# Mutations in a nanobody directed at ribosomal protein bL21

The target is bacterial large ribosomal subunit protein bL21: MYAIIRTGGKQYRVQPGDVVRLERVEGALGTTVTLNEVLLLGGDPVRVGMPRVEGASVVGTVVAQARDRKIRVFKYKKRKHYRRTKGHRQAFTAVRIDRVQV

The starting nanobody, numbered sequentially rather than by an antibody scheme, is: EVQLVESGGGVVQPGGSLRLSCAASGFTSPIDIMYWYRQAAGIERELIASILRSGRANYVDSVKGRFTISRDNSENTMYLQMNSLRAEDTGLYYCAAHGESDSGVFPMYWGQGTLVTVSS

This is the structural model for those sequences.
């Protein structure tokens, strides 16, 4: 069974066993994450939220945190033309989808 | 066909060390995150460490300071150096990984596991 969820302003089509890169979610490795904004449940029949499917959630586990920035912002480094990668956050949380609950 | 093959498991005394390897093949895009899981008898498979393509490593508390995960991106190979092994570290050790994806959603691939036995 798959679900379409919304979190951090983005939609994801997920099923058990998938890994999803999400914006910042608190938790150490192994922490359970519950995602309650389920817009659609796949299946027969398909269940469509209005706007959410009531009683549905997606449960996952934190499998990686990437909180450190690798990219430094340099406004003065180049003398002539400067391409700025300011504030690009490398921070994400990888979550493995364990199950879809109804 | 994606394949992950673990090696390096064996029998070791408490306090000993082992180094596991995981060779990945068949990915059509760069490998994004690689993982070590372990499974003791009668217990669900548990994540113990992960490593990003950048080399950034994450560990569960039970292995911090004892285990070191690393990867060689040119060989698509991951390693787990296990030191100060304890009886509770006994189990099947699985490699897992997924490739990069534009969607941000990634199917996970699994190896078949390599057995580590810590006993006197």
């Amino acid at each position: 069974m798959y679900a379409i969820i919304r979190t951090g302003g983005k939609q994801y089509r997920v099923q058990p066993g998938d890994v999803v890169r999400l914006e910042r979610v608190e938790g150490a490795l192994g922490t359970t994450v519950t995602l309650n904004e389920v817009l659609l449940l796949g299946g027969d029949p398909v269940r469509v939220g209005m706007p959410r499917v009531e009683g549905a959630s997606v449960v996952g586990t934190v499998v990686a945190q990437a909180r450190d920035r690798k990219i430094r912002v340099f406004k003065y480094k180049k003398r002539k033309h400067y391409r700025r990668t300011k504030g690009h956050r490398q921070a994400f949380t990888a979550v493995r989808i364990d199950r879809v609950q109804v | 066909e994606v394949q992950l093959v673990e090696s390096g498991g064996g029998v070791v005394q408490p306090g000993g060390s082992l180094r596991l390897s995981c060779a990945a093949s068949g990915f059509t895009s760069p490998i994004d995150i690689m993982y070590w899981y372990r499974q003791a008898a009668g217990i669900e498979r548990e994540l113990i460490a992960s490593i990003l393509r950048s080399g950034r490593a994450n560990y569960v508390d039970s292995v911090k300071g004892r285990f070191t995960i690393s990867r060689d991106n040119s060989e698509n190979t991951m390693y787990l150096q296990m030191n100060s092994l304890r009886a509770e570290d006994t189990g099947l050790y699985y490699c897992a990984a997924h490739g990069e994806s534009d969607s941000g959603v990634f199917p996970m691939y699994w190896g078949q596991g390599t057995l580590v036995t810590v006993s006197s």

All structures and binding effects described here are computed, not measured.

## Y to I at position 35

With Y to I at position 35 of the binder, predicted binding appears greatly diminished. The CDR1 tyrosine rests against target V63, whereas the variant cannot be placed reliably. A smaller, branched side chain may be unable to replace the ring.

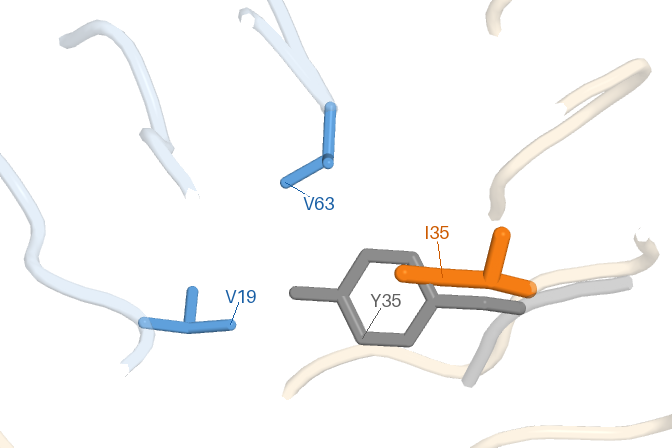
Y to I at position 35 near target V19 and V63, with the old side chain gray, the new one orange and target residues blue. Throughout, dashed lines are the polar contacts of just the one model drawn; a bond that most other predictions lack is treated as absent in the text.

## N to L at position 58

Per the model, N to L at position 58 probably enhances recognition. The CDR2 asparagine touches target L29 and A64 and hydrogen bonds to the target Q65 backbone. Leucine gives up that bond but packs against all three, suggesting that nonpolar contact compensates. Binder W110 also gains contact with target R96, while binder R56 leaves target A66. This variant becomes the incumbent, the best design so far and the basis for further mutation.

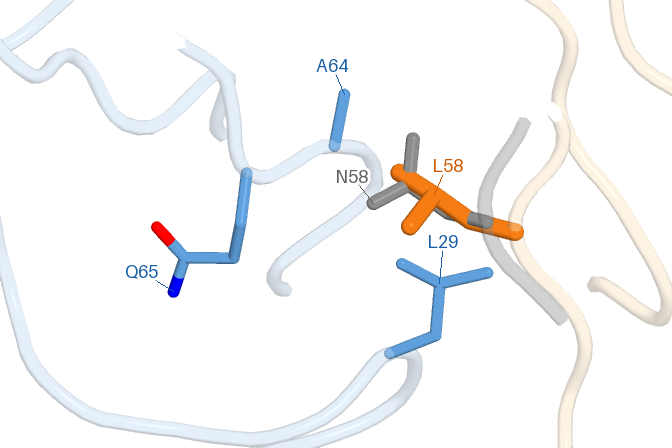
N to L at position 58, with target L29, A64 and Q65.

## V to W at position 105 and F to E at position 106

Together, V to W at position 105 and F to E at position 106 yield a far looser predicted binder, with no dependable bound arrangement. In the incumbent's CDR3, V105 nestles against target Y12, D18 and V20, and F106 lies on target V19 and R21. Crowding at the first site or lost hydrophobic contact at the second could be responsible.

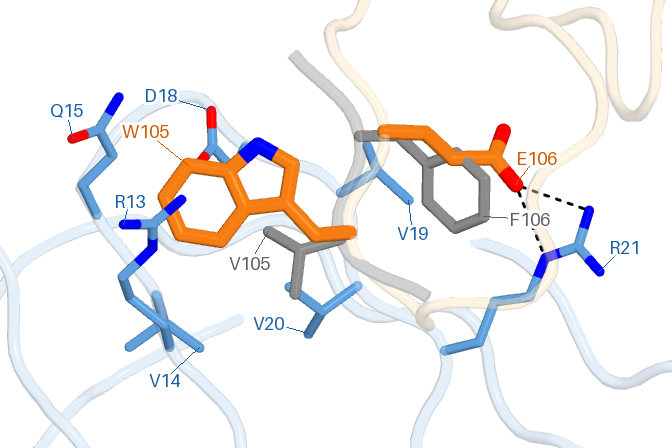
V to W at position 105 and F to E at position 106, with target D18 through R21.

## L to I at position 52

The mutation is L to I at position 52, and the computed outcome is a decline in binding. Both isomers touch target A66. Binder I33 gains contact with target A64, but binder V60 leaves target L29 and binder R56 approaches the similarly charged target R67. Branching nearer the backbone may shift CDR2 unfavorably.

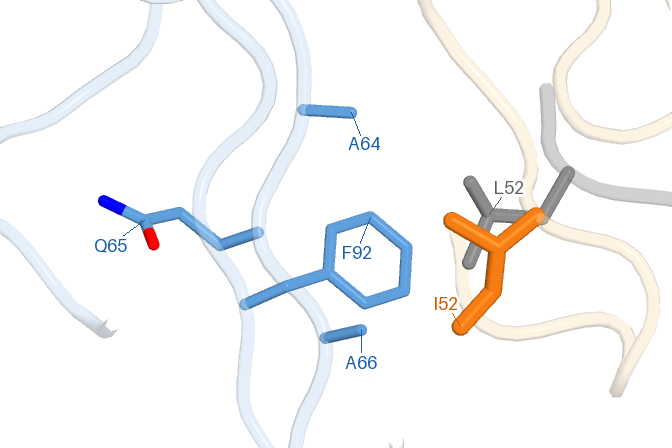
L to I at position 52, with target A64, A66 and F92.

## D to E at position 32, F to M at position 106 and P to K at position 107

With D to E at position 32, F to M at position 106 and P to K at position 107, modelled binding appears sharply diminished. In the incumbent, D32 forms a salt bridge with target R21, F106 pairs its backbone with target V19, and P107 grazes target D18. No reliable complex emerges, so the cause remains unassigned.

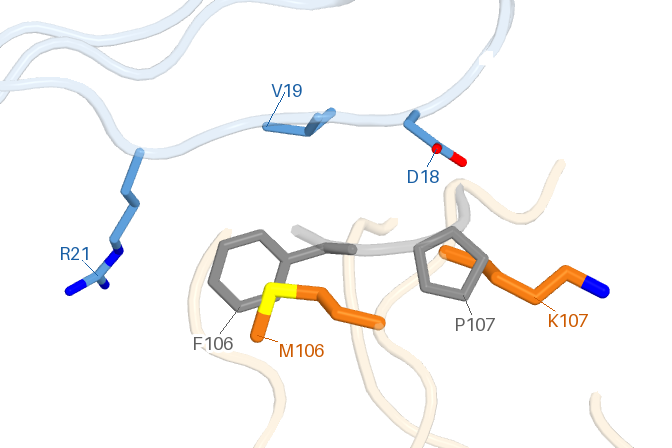
F to M at position 106 and P to K at position 107, overlaid on the earlier design's pose near target D18, V19 and R21.

## G to D at position 104 and F to M at position 106

The model indicates that G to D at position 104 with F to M at position 106 probably enhances recognition. Aspartate keeps glycine's backbone hydrogen bond to target R21, adding a salt bridge to it and packing against target Y12 and R21. Methionine preserves phenylalanine's contacts with target V19 and R21. Neither can be credited alone, and both enter the incumbent.

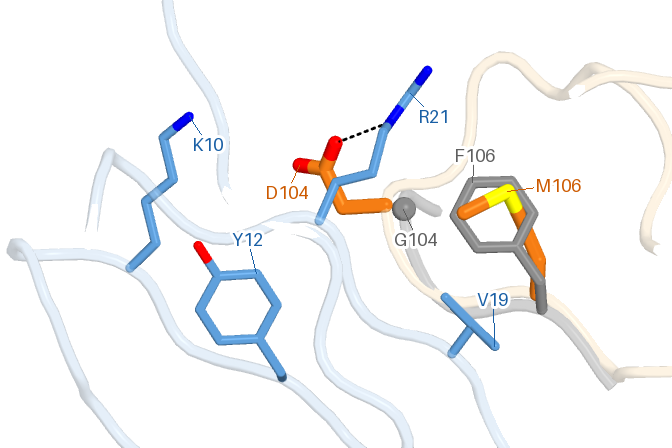
G to D at position 104 and F to M at position 106, with target Y12, V19 and R21.

## Y to N at position 59

Applied to this incumbent, Y to N at position 59 yields a looser predicted binder. Either residue only brushes target L29, so direct contacts do not explain the decline.

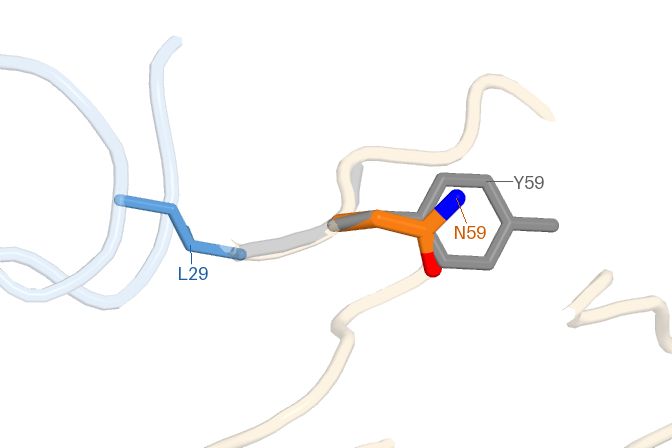
Y to N at position 59, with target L29.

## Y to F at position 35

The binder receives Y to F at position 35, and expected binding declines. The ring still meets target V63. The hydroxyl therefore seems to matter, although the contacts do not reveal why.

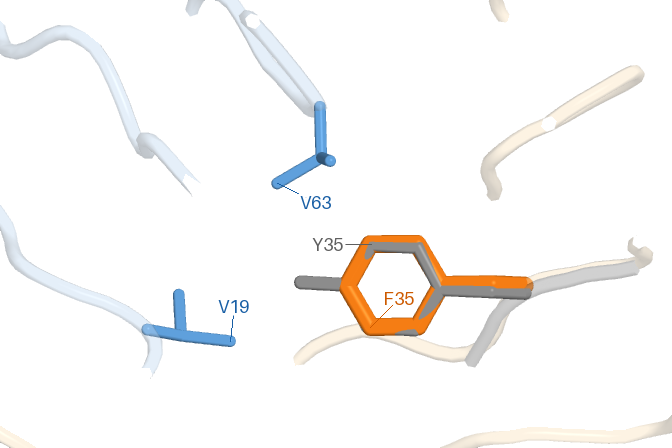
Y to F at position 35, with target V19 and V63.

## D to G at position 104 and M to F at position 108

In the presence of D to G at position 104 and M to F at position 108, predicted binding appears diminished. Glycine retains only the backbone bond to target R21, and binder S101 loses its own bond to that residue. Phenylalanine, like methionine, touches target V19 and R96. Either mutation could account for the decline.

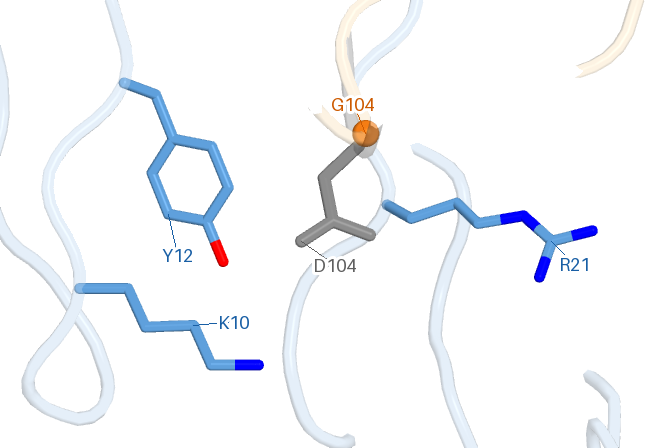
D to G at position 104, with target K10, Y12 and R21.

## D to W at position 102, S to E at position 103 and M to Q at position 108

Per the model, D to W at position 102, S to E at position 103 and M to Q at position 108 probably impair recognition severely. In the incumbent, D102 skims target R21, S103 makes a backbone hydrogen bond with it, and M108 contacts target V19 and R96. The variant has no trustworthy placement, perhaps because CDR3 is distorted or loses nonpolar contact.

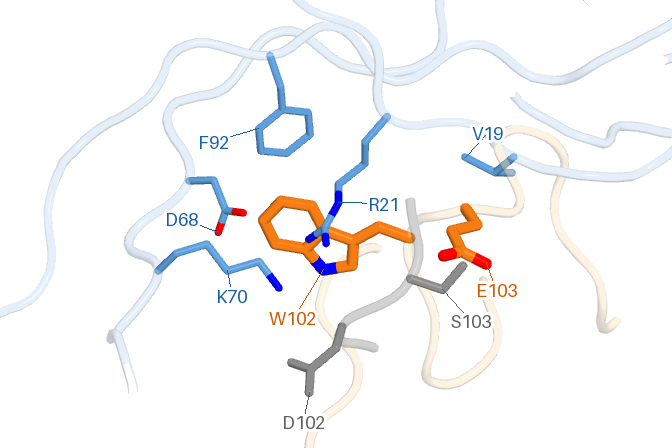
D to W at position 102 and S to E at position 103, overlaid on the earlier design's pose near target R21, D68 and K70.

## L to Q at position 58, D to E at position 102 and M to L at position 108

Combining L to Q at position 58, D to E at position 102 and M to L at position 108 yields a tighter predicted binder. Glutamine packs against target L29, A64 and Q65 and restores the hydrogen bond to the Q65 backbone. Binder E102 remains peripheral, while L108 keeps target V19 but loses target R96. Glutamine's blend of reach and polarity plausibly helps, though its effect is not isolated. All three are carried forward.

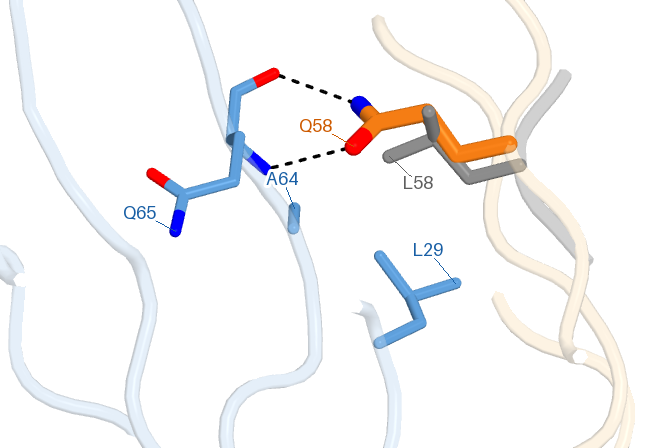
L to Q at position 58, with target L29, A64 and Q65.

## S to Q at position 101 and V to F at position 105

The mutations are S to Q at position 101 and V to F at position 105, and computed binding declines steeply. Glutamine loses serine's backbone hydrogen bond with target R21, against which binder D104 also stops packing. Phenylalanine keeps target D18 but loses target Y12 and V20, suggesting that a ring fits this site poorly.

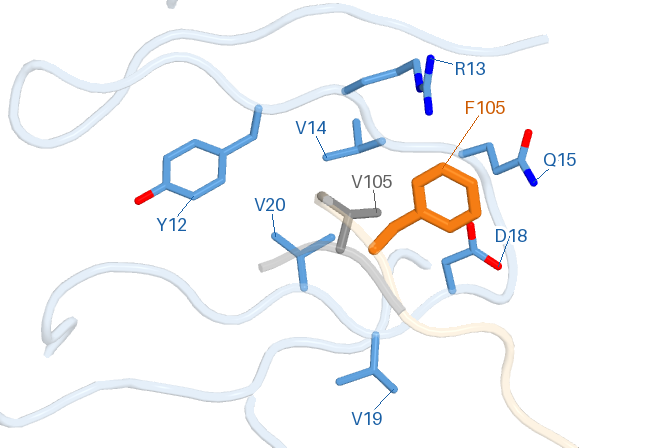
V to F at position 105, with target Y12, D18 and V20.

## Y to F at position 35, R to K at position 56 and Q to R at position 58

With Y to F at position 35, R to K at position 56 and Q to R at position 58, predicted binding appears much diminished, and the complex becomes uncertain. The first mutation is already unfavorable alone. Lysine retains a positive charge where binder R56 neighbors target R67, and arginine adds another in place of the well-fitted glutamine, which may compound the loss.

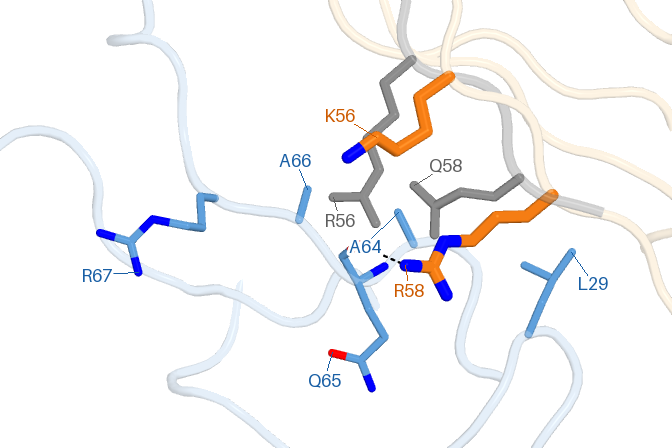
Q to R at position 58 and R to K at position 56, with target L29, Q65 and R67.

## H to L at position 98 and E to Y at position 102

According to the model, H to L at position 98 with E to Y at position 102 probably impairs recognition greatly. Leucine retains histidine's contact with target V19, while tyrosine finds no lasting partner. Binder S101 and D104 each lose a contact with target R21, and binder M106 stops packing against target V19, suggesting a wider disturbance of CDR3.

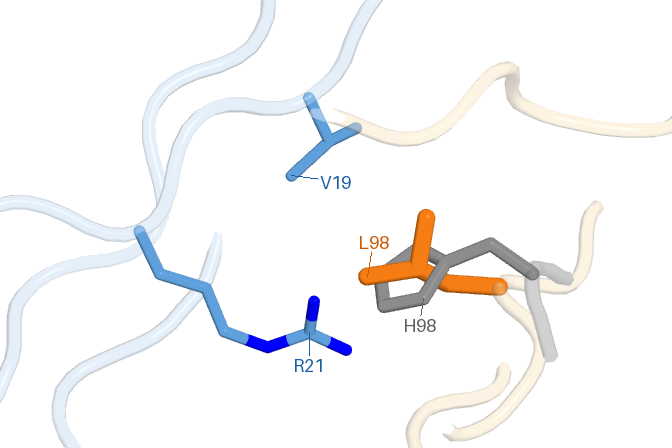
H to L at position 98, with target V19 and R21.

## D to I at position 32

On its own, D to I at position 32 yields a far looser predicted binder. The salt bridge to target R21 gives way to a glancing contact. A new bridge between binder D104 and target K10 apparently cannot replace that charge pairing.

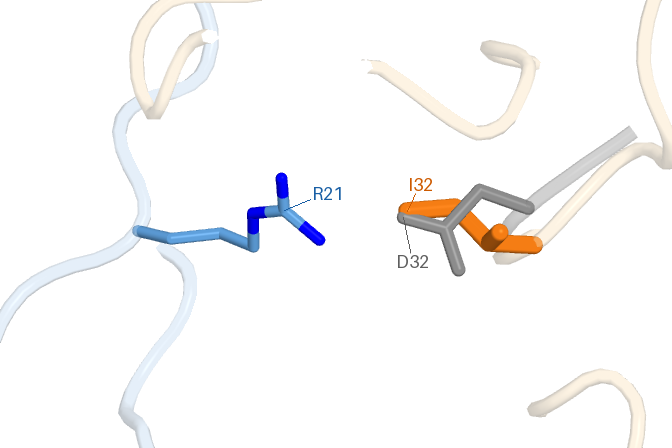
D to I at position 32, with target R21.

## M to Y at position 106 and L to M at position 108

The binder receives M to Y at position 106 and L to M at position 108, and modelled binding declines. Tyrosine hydrogen bonds to target R21 and keeps the backbone bond to target V19, but no longer packs against that valine. Methionine regains target R96, while binder S101 loses its bond to target R21. The added contacts may not repay those lost.

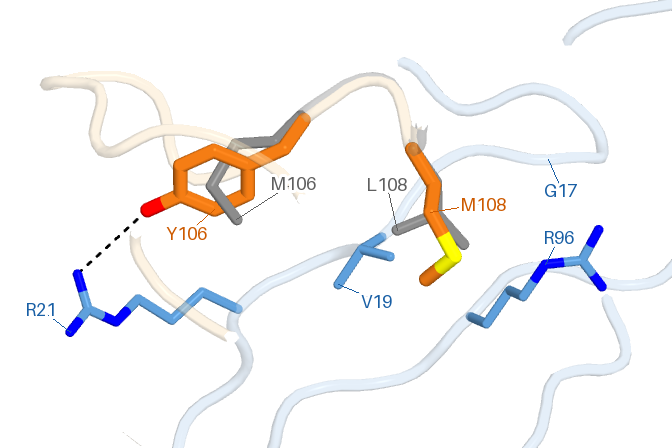
M to Y at position 106 and L to M at position 108, with target V19, R21 and R96.

## D to G at position 104

With D to G at position 104 alone, predicted binding appears essentially unaffected, and the incumbent stays. Aspartate's packing and salt bridge vanish, but the backbone bond to target R21 persists, and binder Y37 gains contacts with target R96. The side chain thus seems dispensable here. This hints that positions 106 and 108 drive the earlier paired results, although the backgrounds differ.

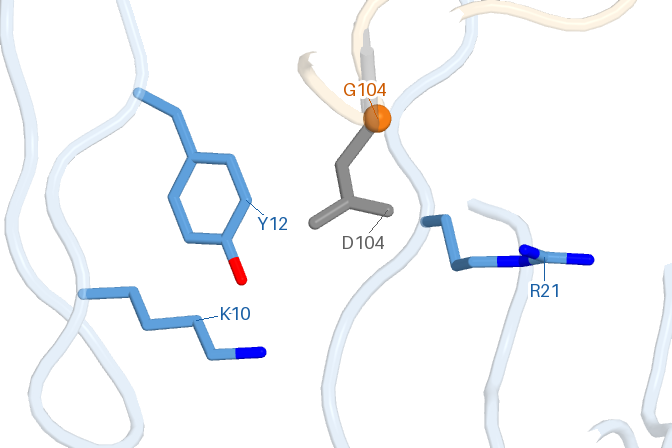
D to G at position 104, with target K10, Y12 and R21.

## Y to V at position 35, Q to L at position 58 and S to W at position 103

Per the model, Y to V at position 35, Q to L at position 58 and S to W at position 103 probably impair recognition severely. Valine loses target V63, leucine loses target Q65, and tryptophan loses the backbone bond with target R21. Their shares cannot be separated, but the result echoes the earlier loss of the ring at position 35.

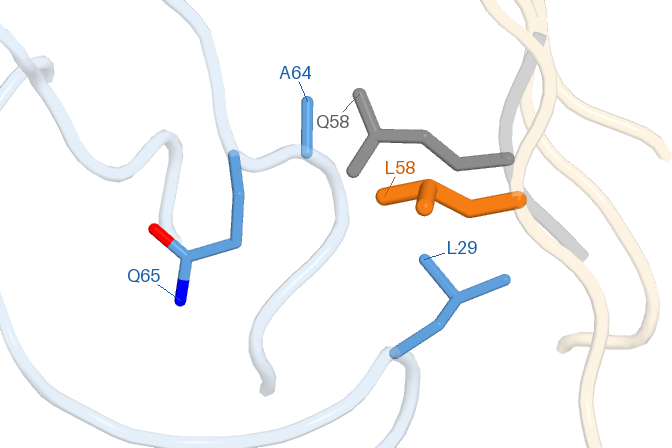
Q to L at position 58, with target L29, A64 and Q65.

## The final design and what the target favors

The best design carries N to Q at position 58, D to E at position 102, G to D at position 104, F to M at position 106 and M to L at position 108. It is predicted to bind far better than the starting nanobody, through a confidently modelled interface.

Its sequence is: EVQLVESGGGVVQPGGSLRLSCAASGFTSPIDIMYWYRQAAGIERELIASILRSGRAQYVDSVKGRFTISRDNSENTMYLQMNSLRAEDTGLYYCAAHGESESDVMPLYWGQGTLVTVSS

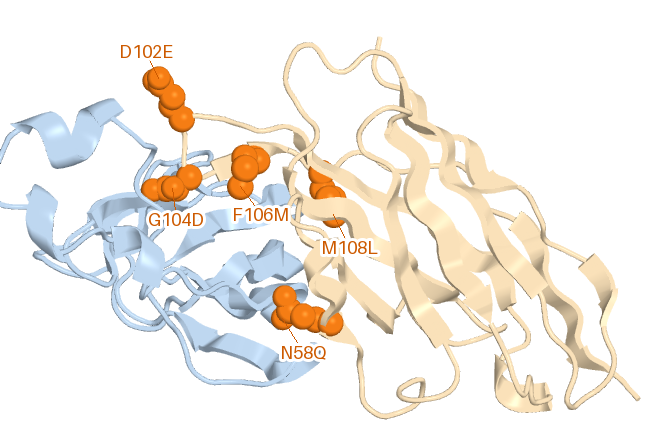
The final complex, with the target pale blue, the binder pale orange and side chains that differ from the start as orange spheres.

The predictions favor a binder that engages two patches. Around target V19 and R21, they favor aspartate at binder position 32 for its salt bridge, and a CDR3 that keeps backbone hydrogen bonds at positions 101, 103, 104 and 106. Moderately sized nonpolar side chains, as in binder V105, M106 and L108, appear to suit this strand, although that evidence comes from combined mutations. Position 104 accepts aspartate or glycine.

Around target L29 and V63 through A66, the predictions favor tyrosine at binder position 35, leucine at 52, and a side chain at 58 that packs well, such as glutamine, which also bonds to the target backbone. They argue against replacing binder D32, Y35 or Y59 and, less directly, against large aromatic residues at positions 102, 103 and 105 or extra positive charge near target R67.